Researcher: The target is C2-DOMAIN ABA-RELATED 2 from Cryptomeria japonica.

Target sequence: MAAAAAAILKLHISKGTDLAVRDMWTSDPYVVVRLGHQKVKTRVVKNNLNPVWDEDLTLFVPHSEPLVLKLEVFDKDRMSKDDQMGNGEVDLGDLASAARMLKTSPAQSLAMKNKEGSPCIKCVDGHMVQQVFLDLQNVESGQLELHIKWVDFTH

Starting minibinder: DSEFKDLQEFSVENGISAENFRKIVKDPEGRKEFLEAYDEFVKEYEGELDDEEIYRKFYKESKERFPPFQVNEKDEDRFPNQFQLLVDLTLFLQ

Modeller: All structures and binding effects here are computed predictions, with no experimental test behind them.

Researcher: The first trial makes the substitution D88Q in helix 5 of the binder. What happens?

Modeller: Predicted binding is weaker. Neither this variant nor the starting design can be placed reliably on the target, so contacts cannot explain the difference. The starting design remains the current lead.

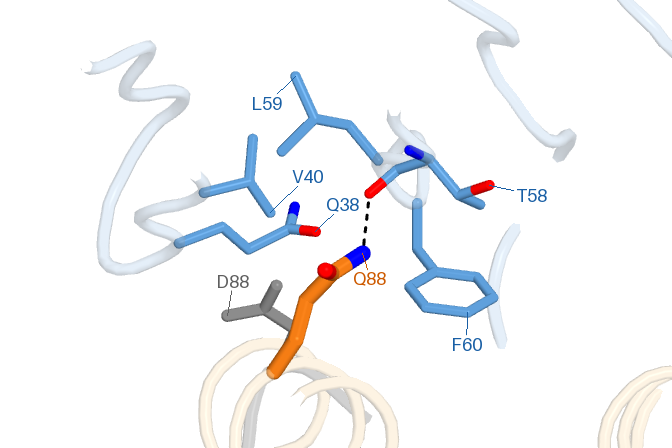
D88Q near target Q38, V40, T58 and F60, with the old binder overlaid on the new pose, the old side chain gray, the new one orange and target residues blue. Each close-up shows one of several predicted models, with close polar atoms joined by dashes; some don't hold up in repeat predictions, and the text doesn't count them.

Researcher: What about L85D, D88F and F92M together, all in helix 5?

Modeller: That variant is predicted to bind more weakly. Its position on the target is still uncertain, and no single substitution can be blamed. None is kept.

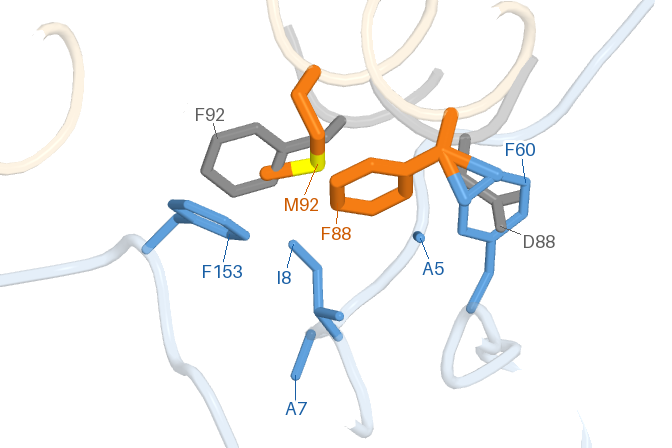
F92M and D88F near target I8, F60 and F153, with the old binder overlaid on the new pose.

Researcher: And L93M, near the end of that helix?

Modeller: Predicted binding is essentially unchanged. One hydrophobic side chain replaces another, with no dependable interface to inspect for either, and the binder keeps L93.

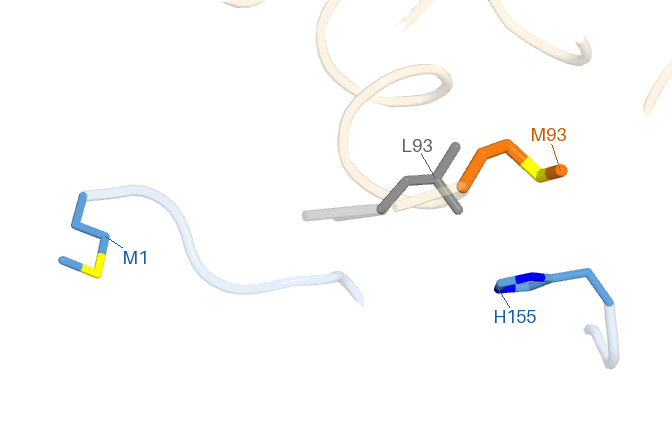
L93M with target M1 and H155.

Researcher: Suppose L93M comes with L7S and N14R in helix 1?

Modeller: Predicted binding is reduced. Serine removes hydrophobic surface and arginine adds a long, charged side chain, but without a reliable pose the cause stays open. The starting design is still the current lead.

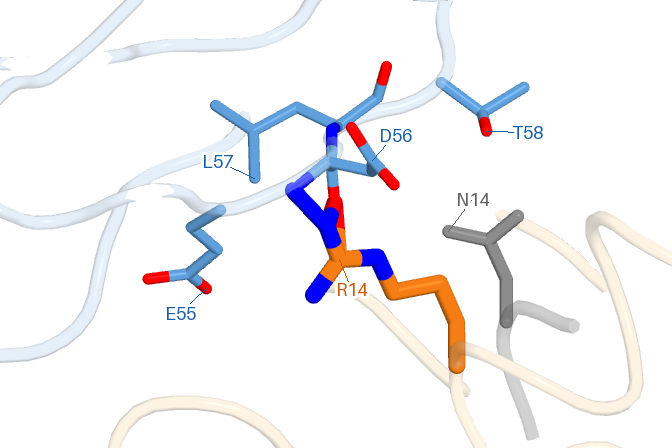
N14R with target E55, D56, L57 and T58.

Researcher: What does L85F do by itself in helix 5?

Modeller: This design is predicted to bind far more tightly and becomes the current lead. The binder now has a well-defined pose, with its F85 resting against T58 and F60 on a target strand. The larger aromatic side chain probably covers that patch better than leucine does, meeting both the threonine's methyl group and the phenylalanine ring.

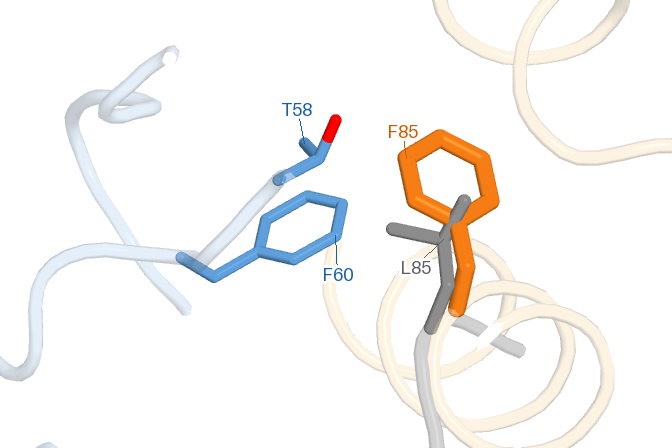
L85F with target T58 and F60.

Researcher: With F85 in place, how do L7W, F10I and N14T in helix 1 fare?

Modeller: Predicted binding is much weaker. Binder L7 lies against target F153, whereas W7 finds no stable partner. Binder F10 spans target I8, K10, V151 and F153, but I10 reaches only I8 and F153. Binder T14 still touches target T58, though without the hydrogen bond that N14 makes.

The binder also shifts, gaining contacts that include a salt bridge from its E13 to target K149, while its Q84 and F92 leave target Q38 and F153, respectively. Helix 1 seems to fit less well, although the substitutions' effects cannot be separated. All are dropped.

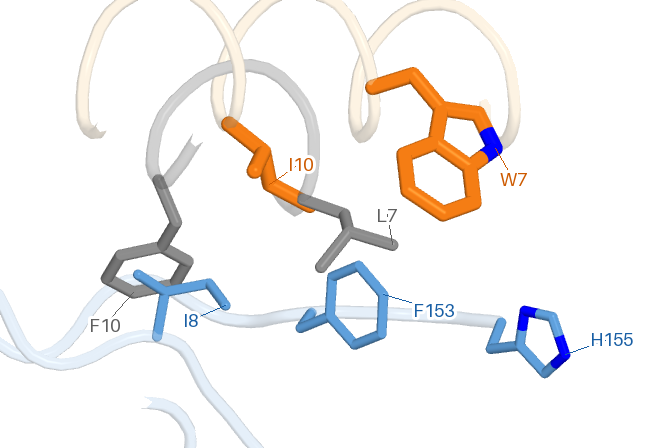
F10I and L7W near target I8, F153 and H155, with the old binder overlaid on the new pose.

Researcher: What about E3S in helix 1, K74D in a loop and Q84L in helix 5?

Modeller: The combination is predicted to bind more weakly, so the current lead stands. Binder Q84 sits against target Q38 and hydrogen-bonds to the backbone of target K39. Leucine's side chain cannot make that bond and only grazes K39. E3S trades a hydrogen bond to target H155 for one to the T154 backbone, plus contact with F153, which binder F10 no longer touches. Binder position 74 has no lasting contact either way. Losing the glutamine's bond is a plausible cost, but it is not tested alone.

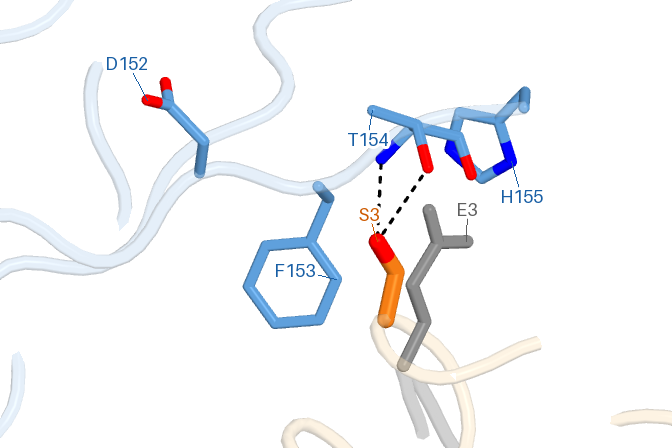
E3S with target D152, F153, T154 and H155.

Researcher: And F10W in helix 1, D51V in helix 4 and N81F in helix 5?

Modeller: Predicted binding is greatly reduced, and the pose becomes uncertain. In the current lead, F10 occupies the patch around target I8, D51 just brushes target K39, and N81 contacts target V40 while hydrogen-bonding to the K41 backbone. Bulkier rings at binder positions 10 and 81 may not fit, but there are no trustworthy new contacts to confirm that. None is carried forward.

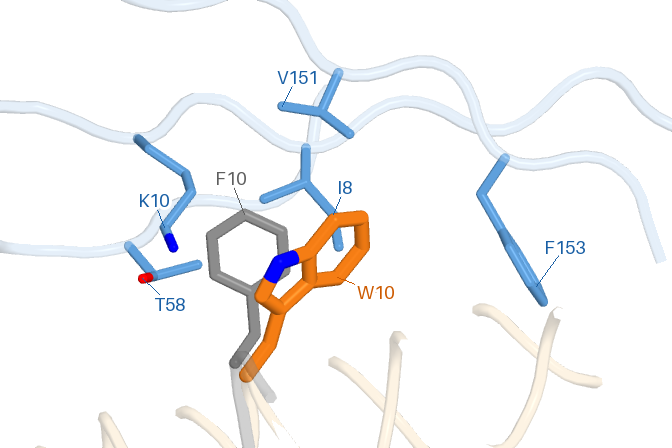
F10W with target I8, K10, T58, V151 and F153.

Researcher: How does L35F in helix 3 compare?

Modeller: Predicted binding is about the same. Neither side chain engages the target consistently. Binder Q84 loses its packing against target Q38 at no evident cost, and the binder retains L35.

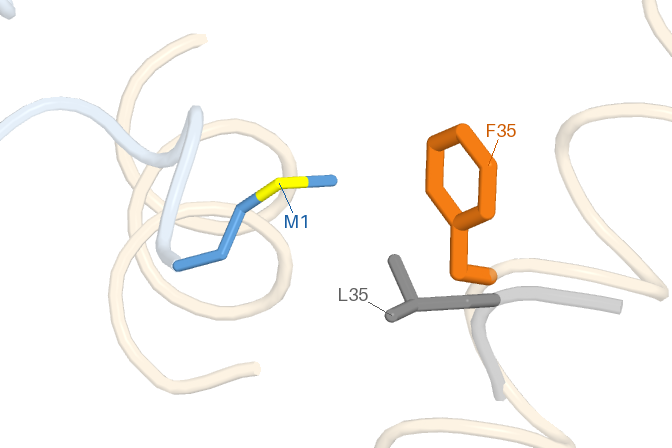
L35F with target M1.

Researcher: What happens with E13Q in helix 1?

Modeller: It is predicted to bind about as tightly as the current lead. Binder E13 forms a salt bridge with target K10, which the neutral glutamine hardly reaches. Elsewhere, binder D75 gains a salt bridge with target R43, while binder R78 comes against that same arginine despite their like charges. These changes may offset each other, or the original bridge may contribute little. E13 stays.

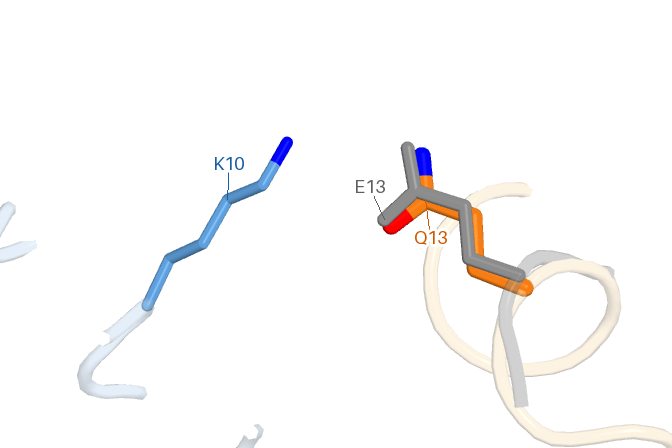
E13Q with target K10.

Researcher: And F4L, in the same helix?

Modeller: Predicted binding is effectively unchanged. Neither phenylalanine nor leucine holds a contact with the target here, which may explain the tolerance. The substitution is not adopted.

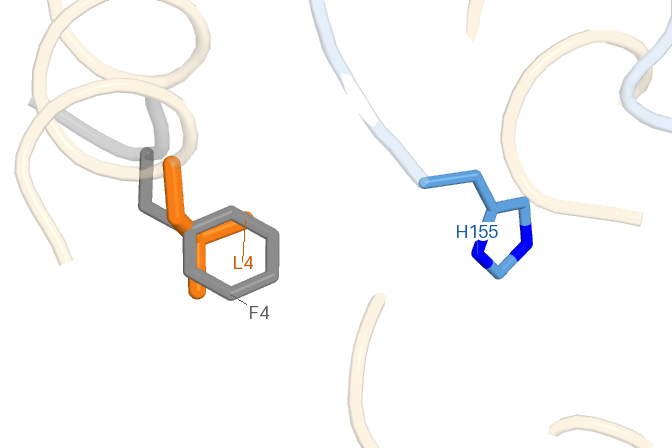
F4L with target H155.

Researcher: What if E3S and E13D in helix 1 are combined with N81D in helix 5?

Modeller: That design is predicted to bind far more weakly and is set aside. The binder's shorter D13 loses the salt bridge to target K10, and its D81 loses both the contact with target V40 and the bond to the K41 backbone. Aspartate lacks asparagine's hydrogen-bond donor, which could matter there. Binder S3 gives up target H155 for F153 and the D152 backbone.

The pose moves too: binder D6 pairs with target K10, and binder F10 slides from target K10, V151 and F153 onto T58 and F60. Since E13Q loses the same bridge without penalty, N81D is a reasonable suspect, though it is not isolated.

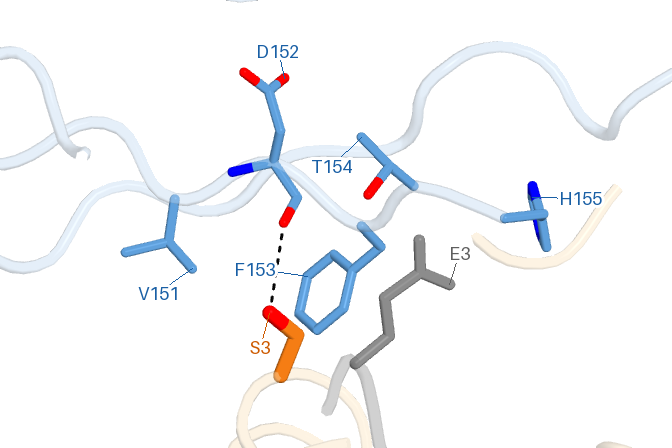
E3S with target V151, D152, F153, T154 and H155.

Researcher: How about F4M and D6E in helix 1, with D88R in helix 5?

Modeller: Predicted binding is improved, and this becomes the current lead. Binder M4, like F4, makes no persistent contact. D6E exchanges packing against target F153 for a hydrogen bond to target H127, presumably through its longer reach. Binder R88 keeps the contact that D88 has with target F60 and extends to target Q38. Binder E3 also gains a hydrogen bond to target T154, and binder F10 adds contact with target T58.

Arginine's long chain and charged tip may suit this partly polar site. Size or loss of the negative charge alone is a doubtful explanation, because D88Q and the combination containing D88F weaken predicted binding, albeit without F85. The credit belongs to the substitutions as a group.

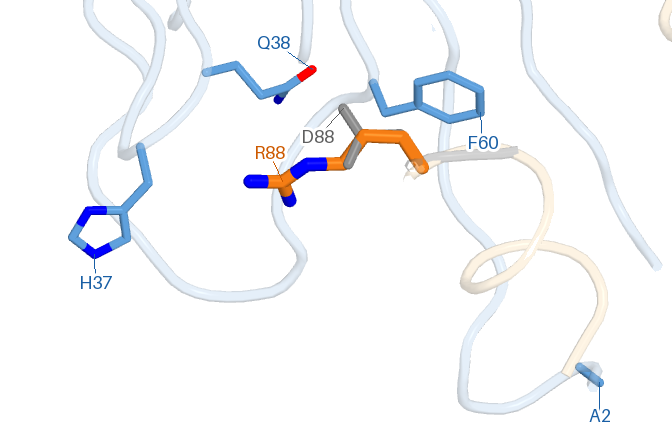
D88R with target A2, H37, Q38 and F60.

Researcher: On that design, what does S62N in helix 4 do?

Modeller: Predicted binding stays much the same. Both serine and asparagine sit away from the target. Binder E6 picks up contact with target V151 to no clear benefit, and the current lead keeps S62.

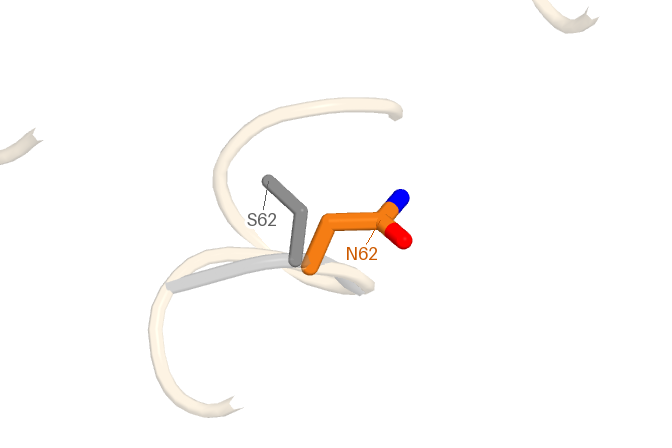
S62N, with no target residue near enough to draw.

Researcher: And Q94L, in the loop at the binder's C terminus?

Modeller: There is no appreciable change in predicted binding. Binder Q94 only skims target M1, and leucine establishes no regular contact, so little seems to be at stake. Q94 is retained.

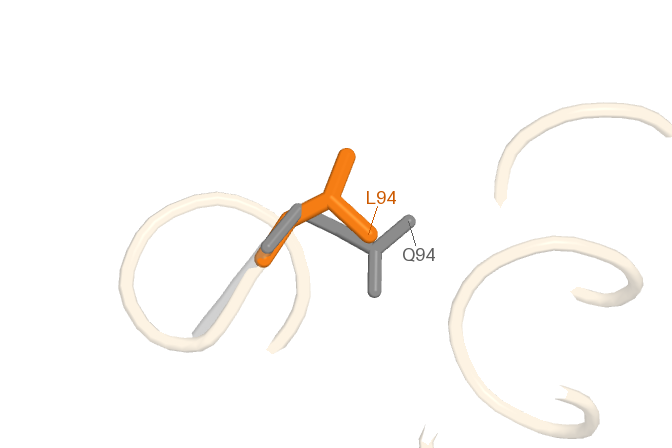
Q94L, with no target residue near enough to draw.

Researcher: Which design ranks best overall?

Modeller: The one carrying F4M, D6E, L85F and D88R. It has a confidently modelled interface and is predicted to bind far more tightly than the starting design.

Its sequence: DSEMKELQEFSVENGISAENFRKIVKDPEGRKEFLEAYDEFVKEYEGELDDEEIYRKFYKESKERFPPFQVNEKDEDRFPNQFQFLVRLTLFLQ

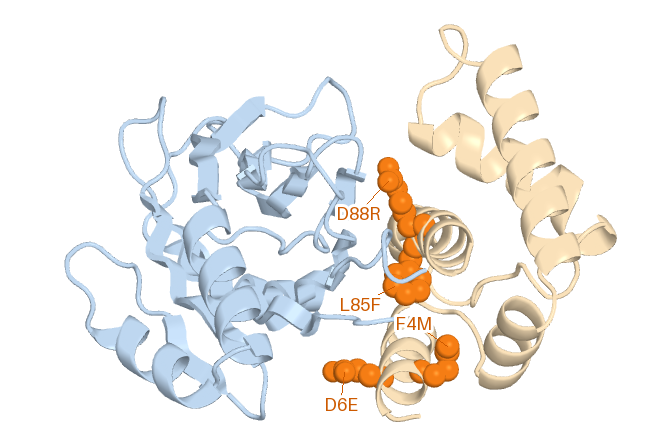
The whole final complex, with the target pale blue, the binder pale orange and the side chains that differ from the start as orange spheres.

Researcher: What does this target want from a binder?

Modeller: The predictions favor hydrophobic packing from binder helices 1 and 5, surrounded by polar contacts. The clearest preference is for phenylalanine at binder position 85, against target T58 and F60. Binder F10 covers target I8, K10, T58, V151 and F153, binder L7 meets F153, and binder F92 lies against target A6, F60 and F153.

Around that core, the favored design uses the amides N81 and Q84 to hydrogen-bond to the target backbone at K41 and K39. Binder E3, E6 and N14 bond to target T154, H127 and T58, respectively, and the binder's long R88 spans target Q38 and F60. Binder E13 and E52 form salt bridges with target K10 and K41, although glutamine serves about equally at 13.

The predictions argue against replacing the binder's L7 or F10 with larger or smaller side chains, or removing its amides at 14, 81 and 84, though that evidence comes from combined substitutions. Single changes at binder positions 4, 35, 62, 93 and 94, outside the main interface, do little for predicted binding.